# Side-chain changes in a minibinder against NuoE

The target is bacterial NADH-quinone oxidoreductase subunit NuoE.

Target sequence: MGISQPTKAPEIIRERDEILSSQINEILELYRGERSELIPILQEVQQRLGYLPEAGLKRIARYIDLPESTVFGVATFYAQFKLVPTGRNMIRVCRGTGCYVRGASQILETLERELGIKAGETTSDLEYTLETVACFGSCALAPVVVVNDRVYGRMTTEKAQKILANKKEK

Starting binder sequence: PSSIEELEEKLRELFKENGLDEEELEFQLKALRDVFYKFRSPSPYKTVSIFESYADDYVFTFDFNNLEVTLEPEDQ

All structures and shifts in binding described here are computational predictions, and none has been confirmed by measurement.

## Design 1: Asp34Ala

Following Asp34Ala, predicted binding to the target is essentially unaltered. Asp34, in the binder's second helix, rests against target Ser138 and hydrogen-bonds to it, whereas alanine only grazes target Leu141. Binder Gln76 gains a backbone hydrogen bond to target Lys162. The Ser138 bond appears dispensable or compensated, and the starting sequence remains the working design.

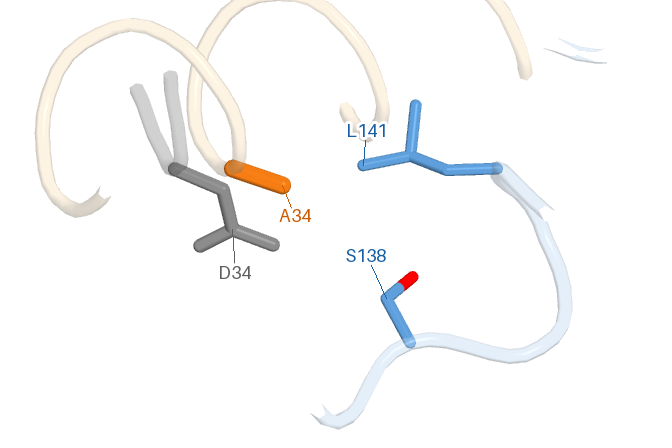
Asp34Ala, with the old side chain in gray, the new one in orange, and target Ser138 and Leu141 in blue. Each close-up shows one of several predicted models, with close polar atoms joined by dashes; the description keeps to bonds found in a majority of the models.

## Design 2: Tyr45Trp

Compared with the working design, Tyr45Trp is predicted to be about equivalent. The aromatic ring at this loop position keeps its contact with target Val133 and exchanges target Arg92 for Val146, while binder Tyr54 loses its packing against target Arg154. The larger ring seems to redistribute contact without improving it, and Tyr45 stays.

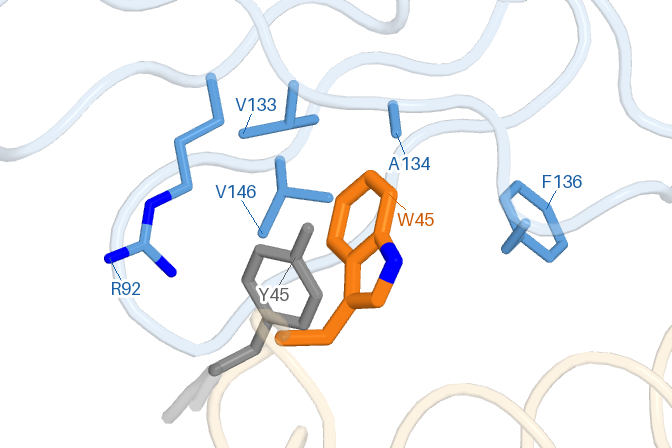
Tyr45Trp beside target Arg92, Val133, Phe136 and Val146.

## Design 3: Ile50His + Ser53Met

Ile50His + Ser53Met is predicted to be favorable for binding. Both positions lie in the binder's first strand, which pairs with a target strand. Like isoleucine, His50 lies against target Arg150 and bonds to the backbone of target Val151. It adds a hydrogen bond to Arg150, although the backbone bond to target Asp149 drops out.

Ser53 only skims target Leu141 and Gly153, whereas the longer methionine settles against both and against target Arg154. Binder Val35 and Tyr54 also gain contact with target Leu141 and Met155, respectively. Better coverage of nonpolar surface plausibly helps, but the individual contributions cannot be separated. Both changes enter the working design.

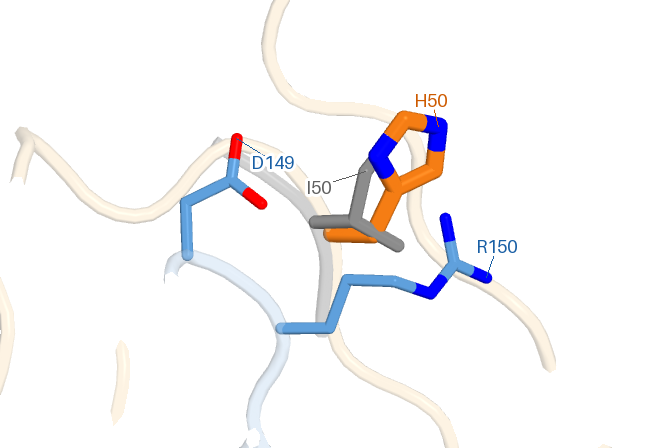
Ile50His beside target Asp149 and Arg150.

## Design 4: Phe39His

With Phe39His, the binder's modelled hold on the target is about the same. Phe39, in the second helix, meets a hydrophobic patch formed by target Phe136, Val144, Val146 and Val151. The smaller, more polar histidine retains only Phe136. The contacts do not explain why this loss is tolerated, and the working design keeps Phe39.

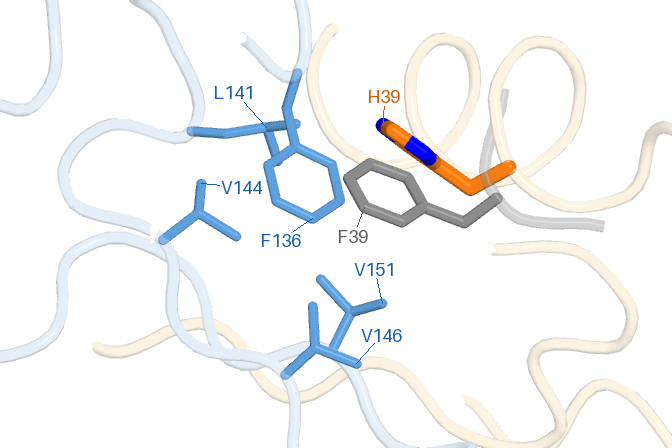
Phe39His with target Phe136, Leu141, Val144, Val146 and Val151.

## Design 5: Phe27Glu + Lys30Glu

Following Phe27Glu + Lys30Glu, predicted binding is enhanced. In the second helix, Phe27 lies against target Ala140 and Arg154; glutamate preserves the Ala140 contact and forms a salt bridge with the arginine. Glu30 sits more fully against Ala140 than lysine does, and binder Ala31 now reaches it too. A more acidic helix probably complements Arg154, although neither change is tested alone. Both are carried forward.

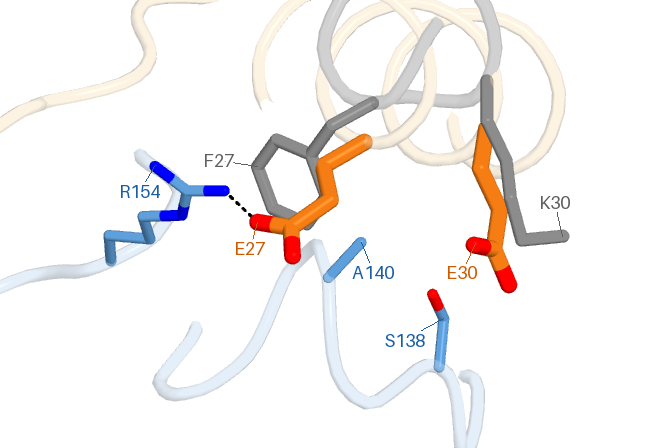
Phe27Glu + Lys30Glu near target Ser138, Ala140 and Arg154.

## Design 6: Val35Ile + Ser43Thr

Relative to the working design, Val35Ile + Ser43Thr gives weaker predicted binding. Isoleucine at helix position 35 touches target Leu141 and Val151, as valine does, and loop position 43 has no persistent target contact in either form. Binder Glu30 and Ala31 lose target Ala140, which binder Met53 picks up, and binder Phe39 loses target Val146. Extra bulk at position 35 may disturb the seating of the helix, but an effect of Thr43 cannot be excluded. Neither change is kept.

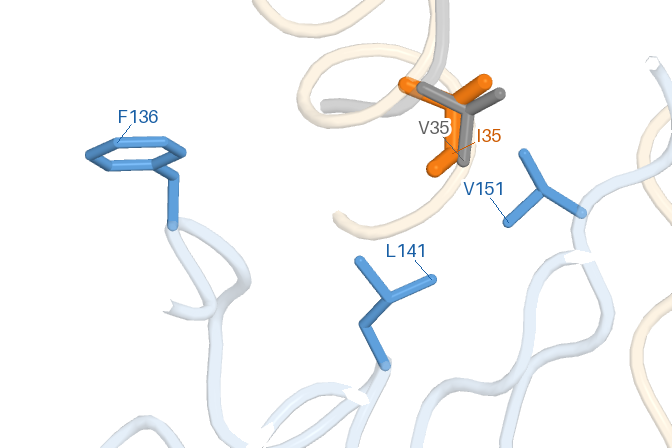
Val35Ile beside target Phe136, Leu141 and Val151.

## Design 7: Arg40Phe + Pro44Trp

Arg40Phe + Pro44Trp is computed to be strongly unfavorable for binding. Of the original loop residues, only Pro44 brushes the target, at Arg92, and neither aromatic replacement finds a lasting contact. The binder shifts on the target, breaking the salt bridges from its Glu24 and Glu27 to target Arg154 and separating its Glu30 from target Ala140. Added bulk or the loss of proline's rigidity may reshape the loop. The pair is discarded.

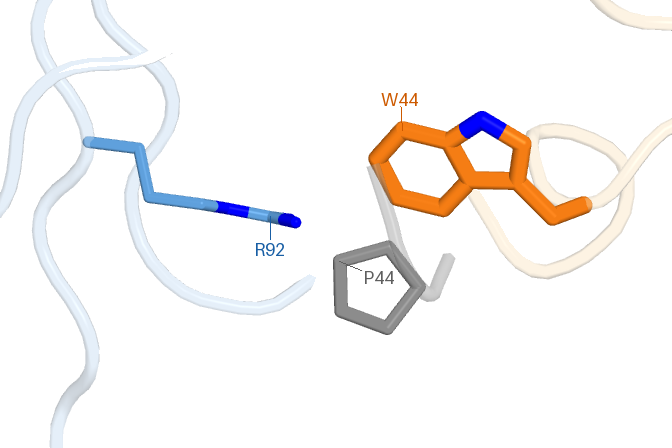
Pro44Trp near target Arg92, with the old binder superimposed on the new pose.

## Design 8: Val35Leu

With Val35Leu, the predicted hold on the target loosens sharply. Val35 sits against target Leu141 and Val151, but the leucine variant cannot be placed reliably, so its contacts are unknown. Taken with design 6, this suggests that the space suits valine and accommodates a larger side chain poorly, even a hydrophobic one. Val35 is retained.

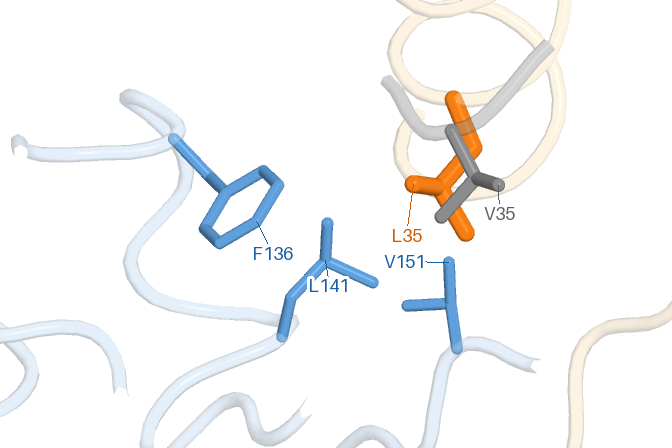
Val35Leu with target Phe136, Leu141 and Val151.

## Design 9: Tyr54Pro

Following Tyr54Pro, computed binding improves. Tyr54, in the first strand, contacts target Tyr152, Met155 and Lys159 and pairs with the backbone of target Gly153. Proline gives up these interactions, instead resting against target Arg154 and accepting a hydrogen bond from it through its backbone. Binder Glu52 gains a salt bridge to target Lys159, while binder Glu30 and Ala31 lose target Ala140 and binder His50 loses its hydrogen bond to target Arg150.

Proline lacks an amide hydrogen and usually disrupts strands. Here it may be tolerated because it lies at the end of the paired segment, and removing the tyrosine may free Lys159 for Glu52. The change joins the working design.

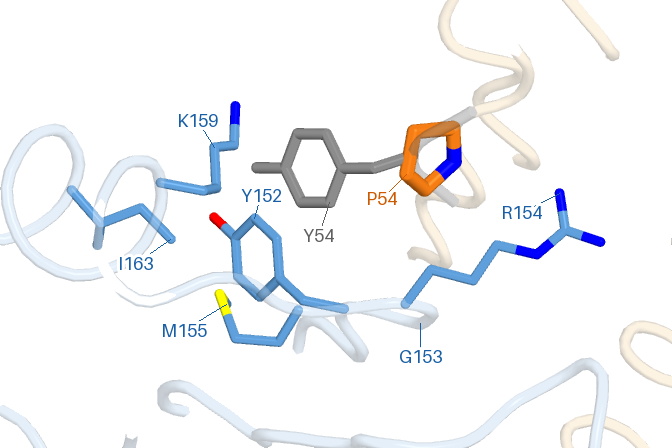
Tyr54Pro with target Tyr152, Gly153, Arg154, Met155 and Lys159.

## Design 10: Ser49Tyr

Against the working design, Ser49Tyr is predicted to bind far more weakly. Ser49, in the loop just before the first strand, nestles against target Asp149 and hydrogen-bonds to it through both backbone and side chain. No dependable binding geometry emerges for the variant. Tyrosine carries its hydroxyl much farther from the backbone and probably cannot fit this close arrangement. Ser49 stays.

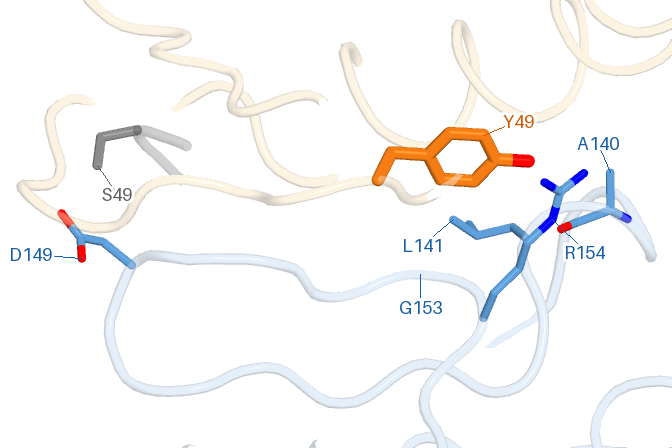
Ser49Tyr superimposed on the earlier design's pose, with target Ala140, Leu141, Asp149, Gly153 and Arg154.

## Design 11: Gln28Lys + Lys46Ala

Gln28Lys + Lys46Ala is markedly unfavorable for predicted binding. Helix residue Gln28 has a glancing contact with target Arg154 that lysine does not maintain, and loop position 46 trades a faint contact with target Asn148 for one with target Arg92. Binder Glu24 loses its salt bridge to Arg154, and binder Glu27 and Glu30 lose target Ala140 and Ser138, respectively, although binder Asp34 gains packing against Ser138. A positive charge near Arg154 could upset the neighboring acidic residues, but either change may be responsible. Neither is adopted.

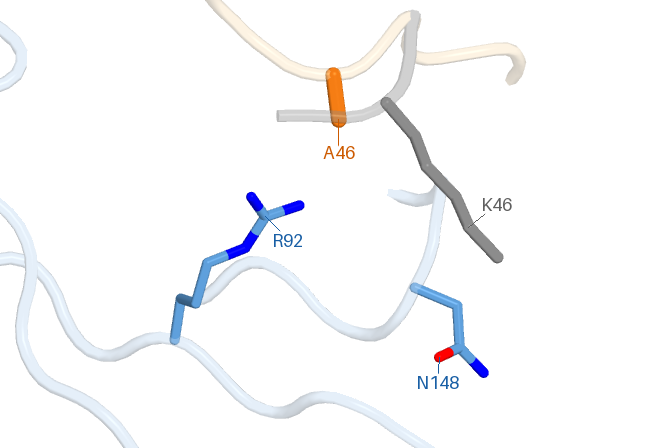
Lys46Ala near target Arg92 and Asn148.

## Design 12: Glu6Ile + Lys38Met

With Glu6Ile + Lys38Met, the expected hold on the target is essentially unchanged. Position 6, in the first helix, makes no sustained target contact with either side chain. In the second helix, Lys38 lightly touches target Phe136 and Gly137, whereas methionine lies against target Cys135. The pair brings no evident net benefit and is not carried forward.

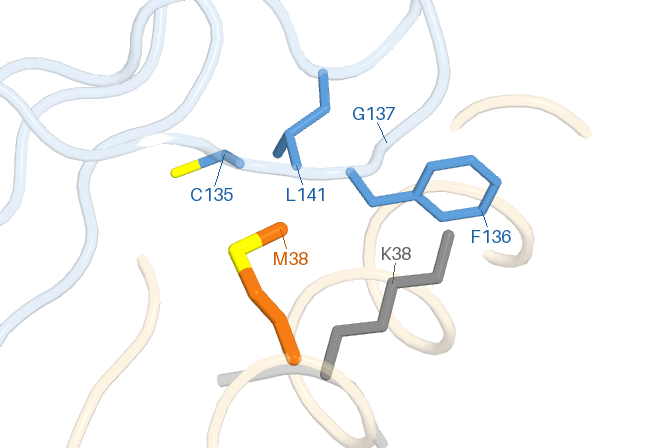
Lys38Met beside target Cys135, Phe136, Gly137 and Leu141.

## Design 13: Asp34Tyr + Glu52Asp

Following Asp34Tyr + Glu52Asp, predicted binding is reduced. On the helix, Asp34 touches target Gly137 and hydrogen-bonds to target Ser138. Tyrosine bonds instead to the backbone of target Phe136 and Gly137 and spreads across those residues, Ser138 and Leu141, while binder Glu30 loses Ser138. On the strand, the shorter Asp52 keeps the backbone pairing and the salt bridge to target Arg150, but loses its packing on Arg150 and its bridge to target Lys159, which passes to binder Glu74. Despite the broader contact at position 34, the pair falls short and is dropped.

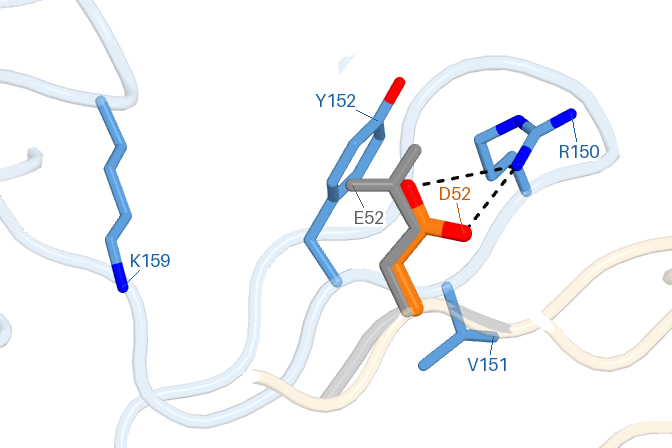
Glu52Asp with target Arg150, Val151, Tyr152 and Lys159.

## Design 14: Glu52Asp

Compared with the working design, Glu52Asp alone is roughly equivalent in predicted binding. Aspartate again retains the salt bridge to target Arg150, the contact with target Tyr152 and the backbone bonds to target Val151 and Gly153. Binder Glu74 takes over target Lys159, perhaps compensating for the shorter reach. The decline in design 13 therefore probably arises from Asp34Tyr, alone or in combination. Glu52 remains.

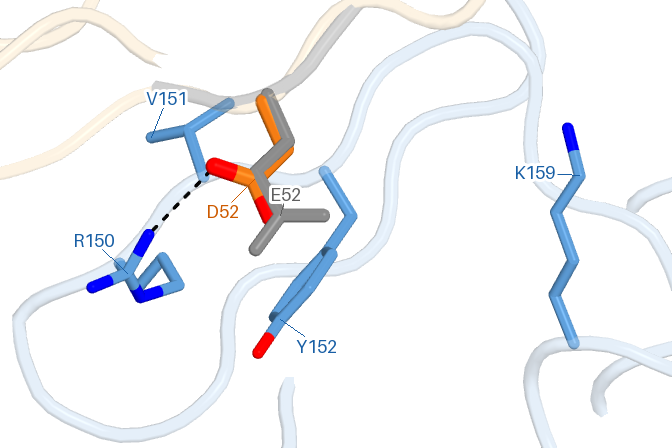
Glu52Asp beside target Arg150, Val151, Tyr152 and Lys159.

## Design 15: Glu24Arg + Glu52Gln

Glu24Arg + Glu52Gln is predicted to be unfavorable for binding. Reversing the charge at helix position 24 removes a salt bridge to target Arg154 and leaves no stable contact. Gln52 preserves the backbone pairing and the contact with target Tyr152, but cannot form salt bridges with target Arg150 and Lys159. Binder Glu74 again picks up Lys159, and binder Pro54 loses its hydrogen bond to Arg154. Poorer charge complementarity is a likely cause, though the share of each change is unknown. Neither is kept.

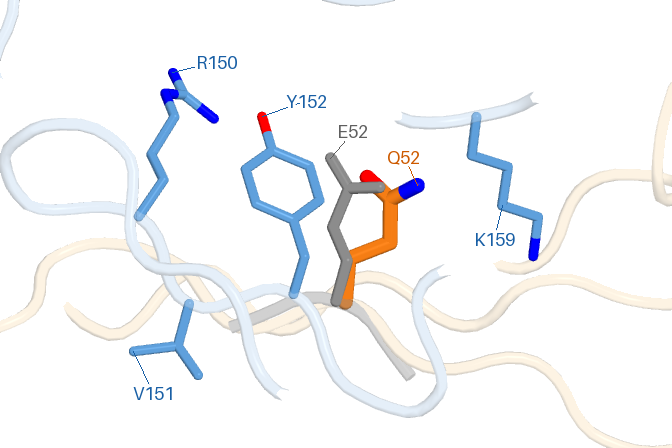
Glu52Gln with target Arg150, Val151, Tyr152 and Lys159.

## Final design and interface preferences

The best design overall is design 9, which carries Phe27Glu + Lys30Glu + Ile50His + Ser53Met + Tyr54Pro. It is predicted to bind far better than the starting binder, and its interface is modelled with confidence.

Final binder sequence: PSSIEELEEKLRELFKENGLDEEELEEQLEALRDVFYKFRSPSPYKTVSHFEMPADDYVFTFDFNNLEVTLEPEDQ

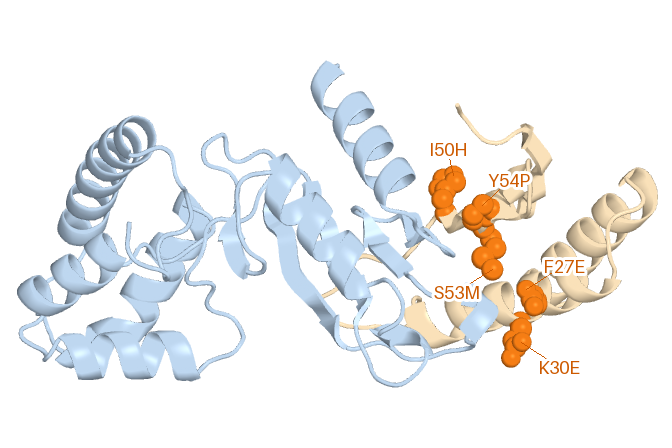
The final complex, with the target in pale blue, the binder in pale orange and the side chains that differ from the start as orange spheres.

The predictions favor a binder whose residues 49 to 52 pair with the target backbone at Asp149, Val151 and Gly153. A small polar residue, Ser49, suits the entry to this segment. His50 and Met53 help as a pair, and Pro54 suits the far end, against target Arg154.

Beside the strand, the models favor nonpolar cover for target Leu141 and Val151, supplied by binder Ala31, Val35, Phe39, Val48, Phe51 and Met53. Position 35 appears to need valine's compact shape, whereas position 39 tolerates histidine. Around this core, acidic side chains are preferred: binder Glu24 and Glu27 for target Arg154, and glutamate or aspartate at binder position 52 for target Arg150, with glutamate also reaching target Lys159.

The predictions disfavor leucine at binder position 35 and tyrosine at 49. Evidence from paired changes also argues against tyrosine at 34, large aromatics at loop positions 40 and 44, and positive charge at 24 or 28, near target Arg154.